# Editing a nanobody against a DapH/DapD/GlmU-related protein

The target was a DapH/DapD/GlmU-related protein from Bacteroidota, possibly a single domain of it.

Target sequence: MTLGDSVHIGHHGRVEGVAAYMGIKYSPAILLEDRVTIQQNLHLTCAGSIEVGKDTAIAANVSITDIDHPYKDIQVAPEYQTLVVTPVVIGAACKIYNNVVILPGVKLGKHCVVGANAVVRKGDYPDYSIITGSPAIIVKRFDFNSNSWKATNPDGTFTVFN

The site spanned several strands and their adjoining loops. The strands presented Leu31, Glu51, Val89, Lys107 and Asp124, while the loops supplied Glu33, Lys54, Ala92, Lys110, Pro126 and Asp127.

The binder was a 123-residue nanobody, numbered sequentially here, which met the target through CDR2 and CDR3.

Starting sequence: QVQLQESGGGLVQAGGSLRLSCAASERPVSELNVGWFRQAPGREREFLAQIRSKGPLTYYAESVKDRTTISRDNAKNTVYLEMNNLNADDTGIYFCAAREDGGSFYASDYDYWGQGTQVTVSS

Folding the sequences together gives this model.
């Protein structure tokens, strides 16, 4: 785990690097850049890579993982199937509210806000996105052409009549 | 503030490999997050790979990650893209792009762009 300057992690956090699972070796890389702050009860599990950009603030009870257990082989319990590992990226200057779940393969842009209790699924999220819900969707983005925050479709595209 | 110049494009046989260079000037390439994009005719720019200033960590589009490598040579101030097992769908203009902070992989969120280099894959 690599920590930048002035990183703060609150009480009762669990940060786990998975180096081996079912005979397969992993090299987990966890990077928290400068001034990242994380409140209480973080649950972070990493087998590939999870990075959090500078100045991002994470509230209490957030879960982050890059690990998925497949389920397709009906002869094997999901816990015993080979891991699928997809990197997680959280951009700079984000605000992630209480009880958010960040699932494998989430790539969150710079200056994103994730509303409380959101479940963020695999996908790329543009810079300056407001993201909420379970499953989470993009509800607003900053539009540099109009220099204002605008409502979006769930995929983050701007509405035509904005 | 930084200028990017791609080279190494051209005609490639199907099943072959490409190796592209992105030379940076005015700033060390090690200070930037540098990505490669491509644009097929009539399509939007597609993210291929990024190398981060820190780590350095590397990220790849799922569609190409098994045959693609991004790397950096700080002494030459250059980022490279290698891609193997080319097919006709790999034909397009390949762009080098850079951004300052950790952020999205969307082309519209990158600040600096090269002029692009054409890659054509023949059968």
């Amino acid at each position: 785990m690599t920590l930048g300057d002035s990183v703060h992690i609150g009480h009762h956090g669990r940060v786990e690097g998975v180096a081996a699972y079912m005979g397969i070796k992993y090299s987990p890389a966890i990077l928290l850049e400068d001034r990242v702050t994380i409140q209480q009860n973080l649950h972070l599990t990493c087998a590939g890579s999870i990075e959090v950009g500078k100045d991002t603030a994470i509230a209490a009870n957030v879960s982050i993982t890059d690990i998925d257990h497949p389920y397709k082989d009906i002869q094997v319990a999901p816990e015993y199937q080979t891991l699928v590992v997809t990197p997680v990226v959280i951009g700079a200057a984000c605000k992630i509210y209480n009880n958010v779940v960040i699932l494998p393969g989430v790539k969150l842009g710079k200056h994103c806000v994730v509303g409380a209790n959101a479940v963020v699924r695999k996908g790329d999220y543009p810079d300056y996105s407001i993201i909420t819900g379970s499953p989470a969707i993009i509800v607003k983005r900053f539009d540099f052409n109009s220099n204002s925050w605008k409502a979006t479709n769930p995929d983050g595209t701007f509405t035509v009549f904005n | 503030q930084v200028q990017l110049q791609e080279s190494g494009g051209g005609l490639v046989q199907a099943g072959g490999s490409l190796r592209l260079s992105c030379a940076a000037s005015e700033r060390p390439v090690s200070e930037l997050n540098v990505g490669w994009f491509r644009q097929a005719p009539g399509r939007e720019r597609e993210f291929l790979a990024q190398i981060r200033s820190k780590g350095p960590l590397t990220y790849y589009a799922e569609s190409v990650k098994d045959r693609t490598t991004i790397s950096r040579d700080n002494a030459k101030n250059t980022v490279y893209l290698e891609m193997n097992n080319l097919n006709a769908d790999d034909t397009g203009i390949y762009f080098c792009a850079a951004r300052e902070d950790g952020g999205s992989f969307y082309a519209s969120d990158y600040d600096y762009w090269g002029q692009g280099t054409q890659v054509t894959v023949s059968s």

All structures and changes in binding came from computation, not experiment. Each round edited the best design so far, called the template.

## Round 1: binder positions 52 and 109

Leucine in place of Arg52, together with asparagine in place of Asp109, was predicted to weaken binding greatly. In CDR2, Arg52 had formed a salt bridge with target Glu51, which leucine cannot do. In CDR3, Asp109 had hydrogen-bonded to the backbone of target Asp127, despite their like charges. The variant had no reliable pose, and neither edit could be blamed alone.

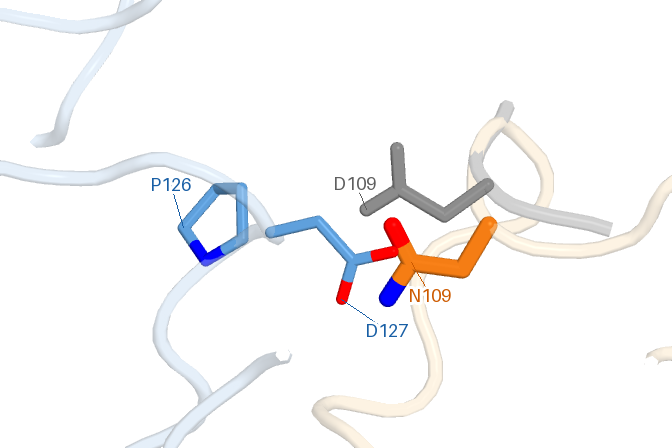
Asparagine in place of Asp109, overlaid on the template's pose near target Pro126 and Asp127, with the old side chain gray, the new one orange and target residues blue. Throughout, dashed lines are the polar contacts of just the one model drawn; the discussion ignores those that don't recur across predictions.

## Round 2: binder positions 102 and 104

With leucine in place of Gly102 and threonine in place of Ser104, both in CDR3, computed binding went down. Leu102 kept glycine's backbone hydrogen bond to target Ala92 and added packing against Glu51, Val52, Gly53 and Val89. Thr104 lay against target Gly109, Tyr125 and Pro126, but lacked the backbone hydrogen bond Ser104 had made to Asp127. That loss may have outweighed the extra packing, though the edits were not separated.

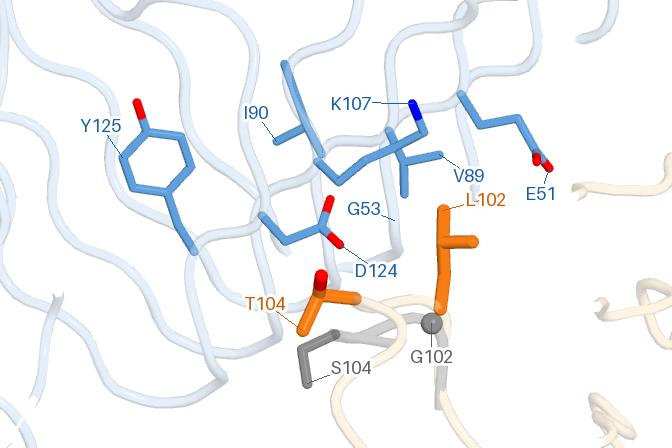
Leucine in place of Gly102 and threonine in place of Ser104, with target Glu51, Val89, Lys107 and Tyr125.

## Round 3: binder positions 103 and 104

Alanine in place of Gly103 and arginine in place of Ser104 made the nanobody less likely to bind, by the model. Gly103 had only grazed the target around Gly109. In a shifted pose, Ala103 met target Glu51 and Val89, and Arg104 formed a salt bridge with Asp127. Binder Arg99 lost its own bridge to Asp127, and binder Asp101 its bridge to Lys110, so the new contacts apparently came at the expense of existing ones.

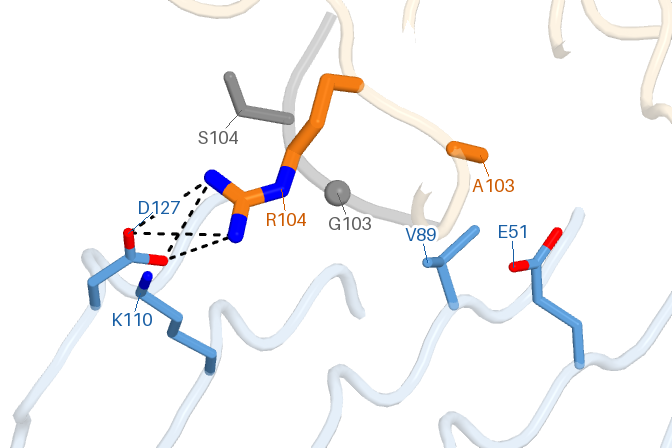
Alanine in place of Gly103 and arginine in place of Ser104, with the old binder overlaid on the new pose near target Glu51, Val89, Lys110 and Asp127.

## Round 4: binder position 59

Lysine in place of Tyr59 was expected to hurt badly. This CDR2 tyrosine had hydrogen-bonded to target Glu51 while resting against Pro87 and Val89. Lysine could in principle pair with the glutamate, but no dependable pose emerged. A flexible chain was probably a poor substitute for the ring's broad, rigid surface.

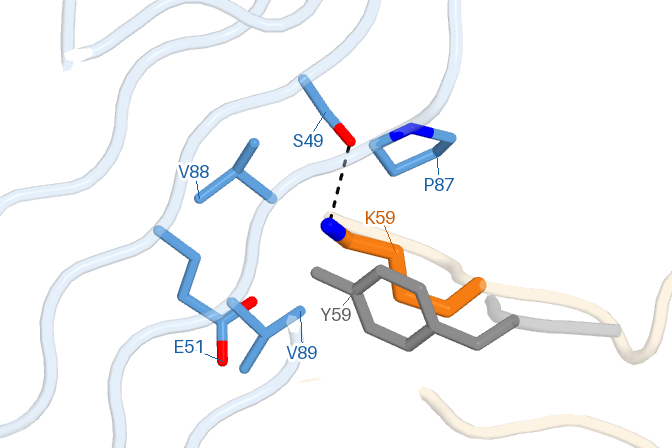
Lysine in place of Tyr59, with target Glu51, Pro87 and Val89.

## Round 5: binder position 103

With lysine in place of Gly103, computed binding fell sharply. Glycine had only brushed target Leu108, Gly109, Lys110 and Asp127, and the variant could not be placed with confidence. Those faint contacts explained little. The loop may have needed glycine's small size or its freedom to adopt unusual backbone angles.

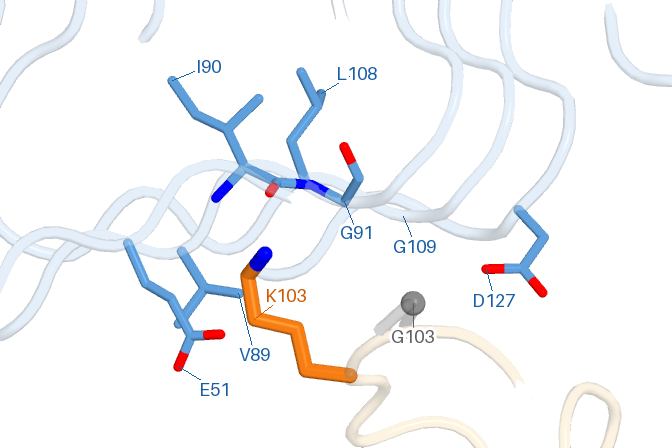
Lysine in place of Gly103, overlaid on the template's pose near target Val89, Leu108, Gly109 and Asp127.

## Round 6: binder position 109

Tryptophan in place of Asp109 was predicted to weaken binding severely. It removed a negative charge beside target Asp127, but also the carboxylate that had hydrogen-bonded to that residue's backbone. No convincing pose remained, suggesting that the short hydrogen-bond acceptor was worth more than relief from repulsion.

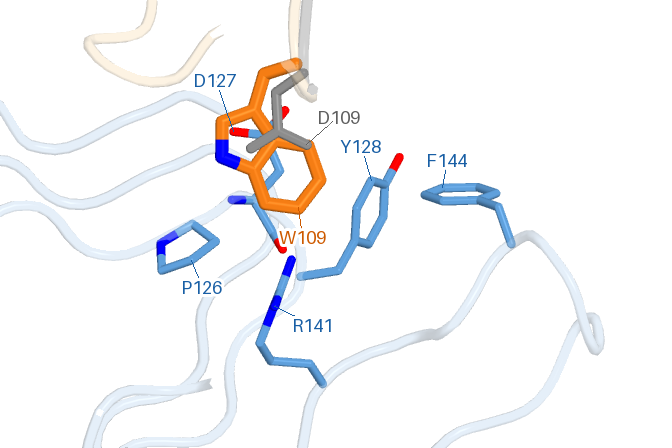
Tryptophan in place of Asp109, overlaid on the template's pose near target Pro126, Asp127 and Arg141.

## Round 7: binder position 59

Glutamine in place of Tyr59 left the nanobody far less likely to bind, by the model. Its amide could have donated a hydrogen bond to target Glu51, but it had no ring to cover Pro87 and Val89. As with lysine, the pose was uncertain, and polarity alone seemed insufficient.

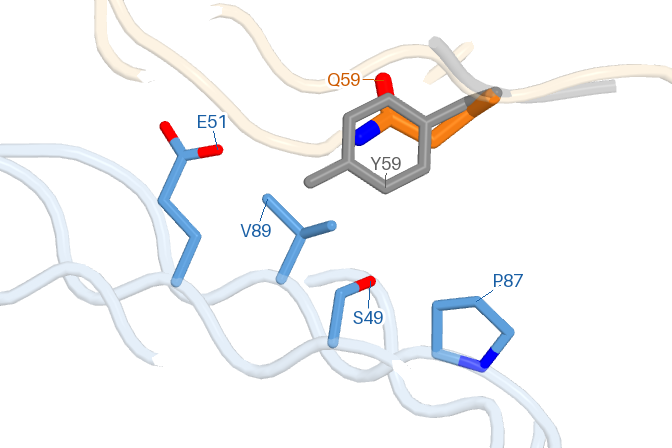
Glutamine in place of Tyr59, with target Ser49, Glu51, Pro87 and Val89.

## Round 8: binder position 102

Isoleucine in place of Gly102 was predicted to strengthen binding. The backbone hydrogen bond to target Ala92 survived, and the new side chain packed against Glu33, Glu51, Gly53 and Gly91. Binder Asp101 also settled against Ala92. Isoleucine probably covered surface that glycine had left bare. Leucine had added packing too, so the decline in round 2 could have reflected either its different branching or the accompanying threonine. The design with Ile102 became the template.

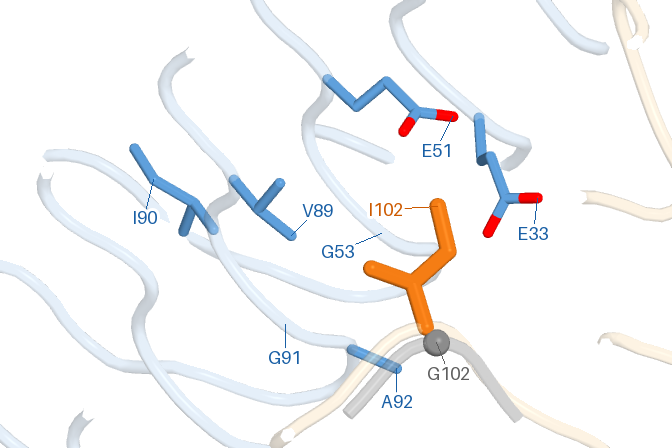
Isoleucine in place of Gly102, with target Glu33, Glu51, Gly53, Gly91 and Ala92.

## Round 9: binder positions 99 and 104

Tyrosine in place of Arg99, combined with glutamine in place of Ser104, was expected to hurt a great deal. Both original CDR3 residues had engaged target Asp127, arginine through a salt bridge and serine through a backbone hydrogen bond. The variant lacked a trustworthy pose. Losing the charge pair was a plausible cause, but the longer side chain at 104 could also have contributed.

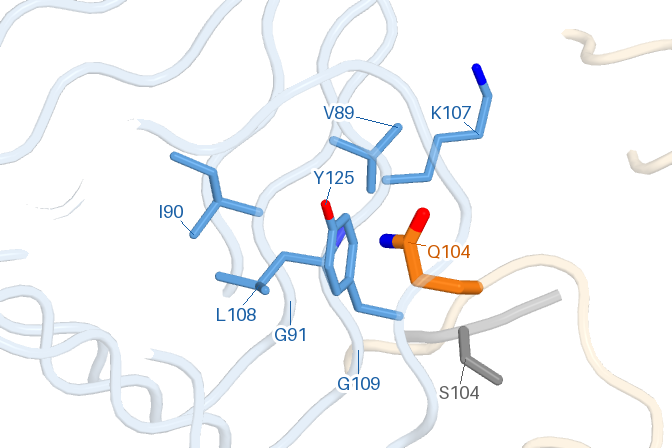
Glutamine in place of Ser104, overlaid on the template's pose near target Lys107, Gly109 and Tyr125.

## Round 10: binder positions 59 and 109

With arginine in place of Tyr59 and tyrosine in place of Asp109, computed binding dropped steeply. Arg59 bridged to target Glu51, hydrogen-bonded to Ser49 and still touched Val89, but left Pro87. Tyr109 lay against target Pro126 and Asp127 and hydrogen-bonded to Arg141, without aspartate's bond to the Asp127 backbone. These new polar contacts apparently did not make up for the lost ones, although each edit's share was unknown.

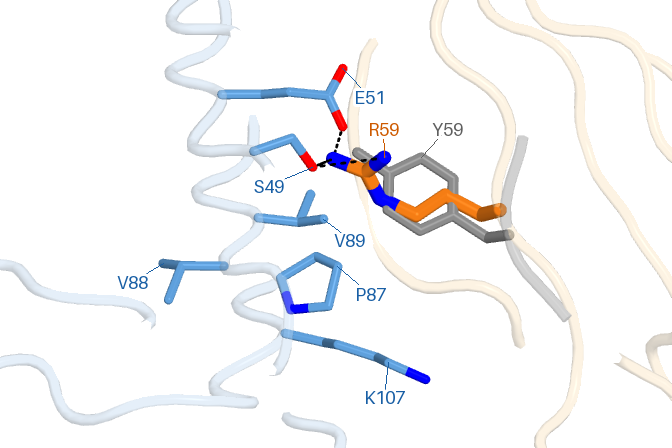
Arginine in place of Tyr59, with target Ser49, Glu51, Pro87 and Val89.

## Round 11: binder positions 105 and 109

Isoleucine in place of Phe105 and histidine in place of Asp109 were together predicted to weaken binding greatly. The CDR3 phenylalanine had rested on target Val89 and Lys107, whereas isoleucine touched Asp124 instead. His109 stayed against target Asp127 but made no hydrogen bond to its backbone. Either loss could have mattered.

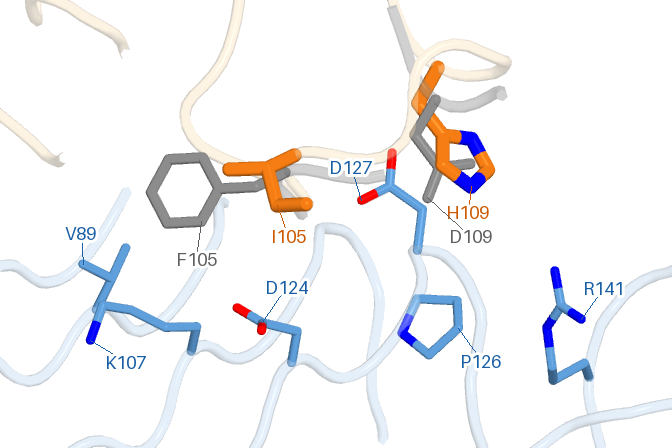
Isoleucine in place of Phe105 and histidine in place of Asp109, with target Val89, Lys107, Asp124 and Asp127.

## Round 12: binder positions 55 and 106

Leucine in place of Gly55 and leucine in place of Tyr106 made the nanobody more likely to bind, by the model. In CDR2, Gly55 had made no lasting contact, while Leu55 reached target Leu31, a natural hydrophobic partner. In CDR3, Leu106 kept tyrosine's packing on target Asp124 and Pro126, but gave up the Tyr125 contact and the hydrogen bond to the Asp124 backbone.

Elsewhere, binder Arg52 gained a salt bridge to Glu33 and Ile102 reached Val89, while Asp101 lost its bridge to Lys110. Neither leucine was tried alone, so the credit belonged to the pair. Both joined Ile102 in the template.

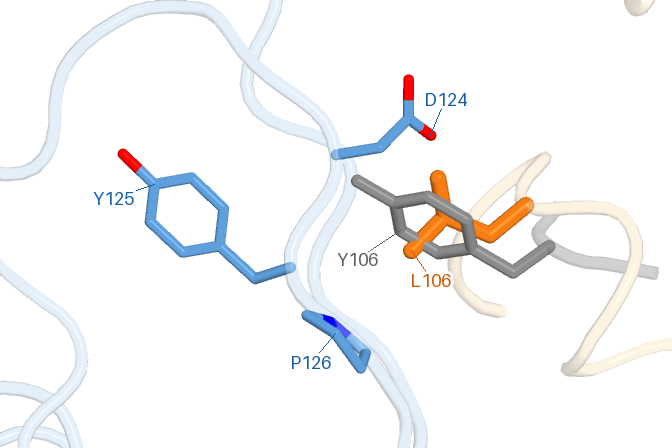
Leucine in place of Tyr106, with target Asp124, Tyr125 and Pro126.

## Round 13: binder position 109

Arginine in place of Asp109 was expected to hurt. It turned the repulsion with target Asp127 into a salt bridge, but lost the hydrogen bond to that residue's backbone and the contact with Pro126. Binder Arg99 also lost its bridge to Asp127, and binder Asp101 its bridge to target Lys54. Matching one charge seemed to have unsettled the wider network.

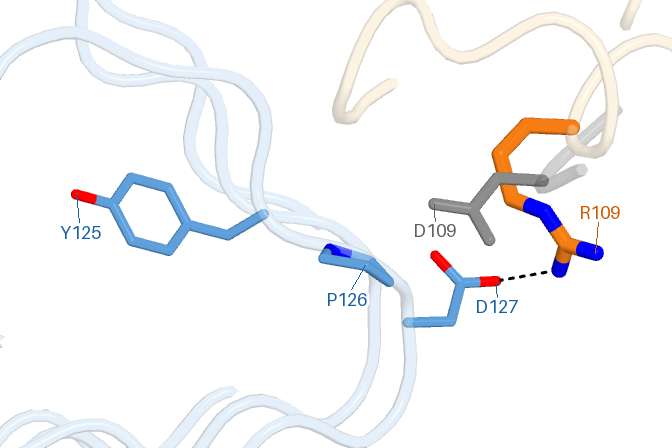
Arginine in place of Asp109, with target Tyr125, Pro126 and Asp127.

## Round 14: binder position 101

With glutamate in place of Asp101, computed binding stayed about the same. The longer CDR3 side chain preserved the salt bridge to target Lys54 and the packing on Ala92, while coming close to the similarly charged Glu33. Either acid appeared adequate, and the template kept aspartate.

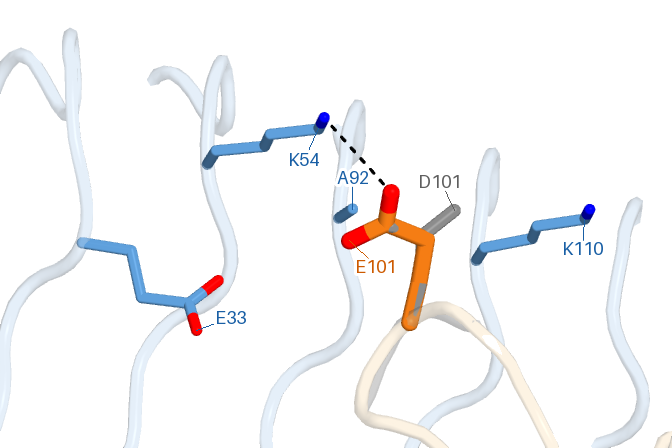
Glutamate in place of Asp101, with target Glu33, Lys54, Ala92 and Lys110.

## Round 15: binder position 105

Lysine in place of Phe105 was predicted to weaken binding by a wide margin. The backbone hydrogen bond that Phe105 made to target Asp124 in this template persisted, and lysine packed against that residue, but the contact with Lys107 disappeared. A ring can lie along a lysine's hydrocarbon stem, whereas another positive charge would tend to avoid it. Isoleucine had also missed Lys107, which pointed to shape as well as charge.

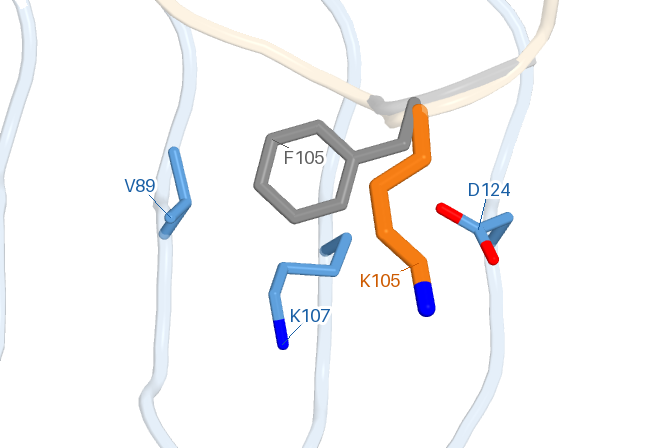
Lysine in place of Phe105, with target Val89, Lys107 and Asp124.

## Round 16: binder position 104

Asparagine in place of Ser104 left predicted binding essentially unchanged. In this template, serine simply rested against target Asp124. Asparagine also touched Lys107, Gly109 and Tyr125, and hydrogen-bonded to Asp127 and the Tyr125 backbone, while binder Asp109 lost contact with Pro126. The contacts did not explain why so much added interaction brought no gain. Serine stayed in the template.

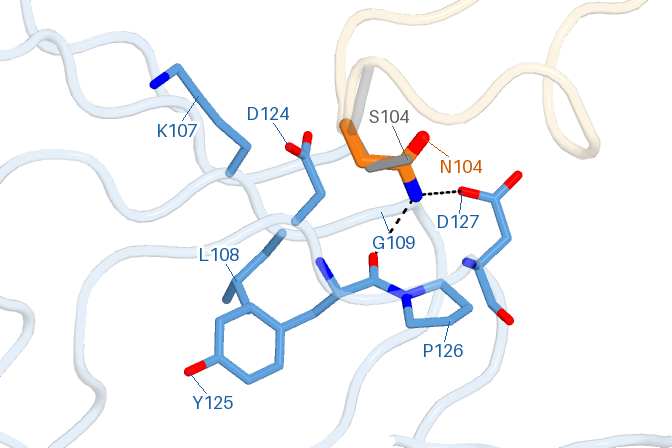
Asparagine in place of Ser104, with target Lys107, Gly109, Asp124, Tyr125 and Asp127.

## Round 17: binder positions 105 and 109

Asparagine in place of Phe105 and serine in place of Asp109 made the nanobody much less likely to bind, by the model. Asn105 retained the backbone hydrogen bond to target Asp124 but left Lys107. Ser109 hydrogen-bonded to target Asp127, without aspartate's bond to its backbone or packing on Pro126. Salt bridges from binder Arg52 to Glu33 and Arg99 to Asp127 also vanished. The losses echoed earlier ones at both positions, and the template was unchanged.

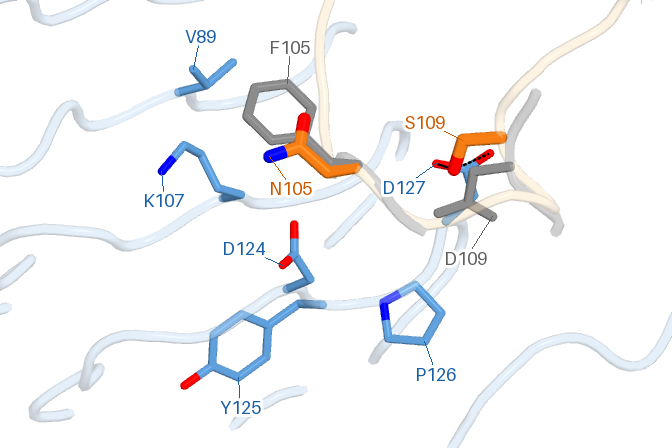
Asparagine in place of Phe105 and serine in place of Asp109, with target Lys107, Asp124, Pro126 and Asp127.

## The final design

The best design overall came from round 12 and carried Leu55, Ile102 and Leu106. It was predicted to bind far more strongly than the starting nanobody, with a confidently modelled interface.

Final sequence: QVQLQESGGGLVQAGGSLRLSCAASERPVSELNVGWFRQAPGREREFLAQIRSKLPLTYYAESVKDRTTISRDNAKNTVYLEMNNLNADDTGIYFCAAREDIGSFLASDYDYWGQGTQVTVSS

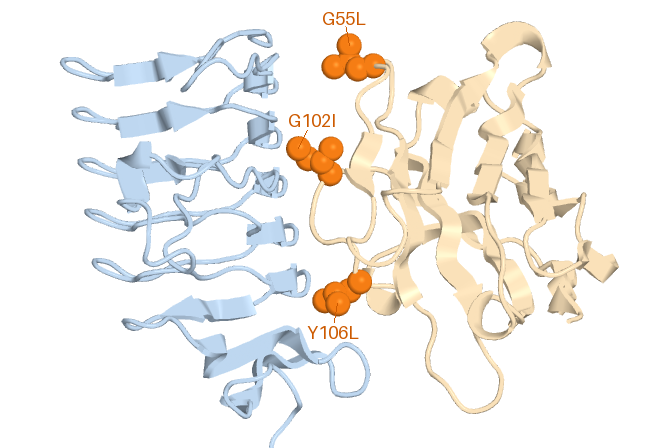
The whole final complex, with the target pale blue, the binder pale orange and the side chains that differ from the start as orange spheres.

## What this target wants from a binder

The predictions favored adding hydrophobic contact while preserving the existing polar network. The clearest gain was isoleucine at binder position 102, which finally lay against target Glu51, Gly53 and Val89. Leucines at 55, facing Leu31, and 106, facing Asp124 and Pro126, were favored as a pair.

They also favored keeping Tyr59 over target Glu51, Pro87 and Val89, Phe105 against Lys107, Asp109 at the Asp127 backbone, and glycine at 103. Arg52, paired with target Glu33 and Glu51, and Arg99, paired with Asp127, looked worth keeping, though neither was edited alone. Position 101 accepted either acid opposite target Lys54, and 104 accepted serine or asparagine.

The predictions argued against trading the rings at 59 and 105 for flexible polar chains, putting a long side chain at 103, or replacing Asp109 merely because it sat near another acid. A new salt bridge was no sure gain, especially when it displaced an existing one.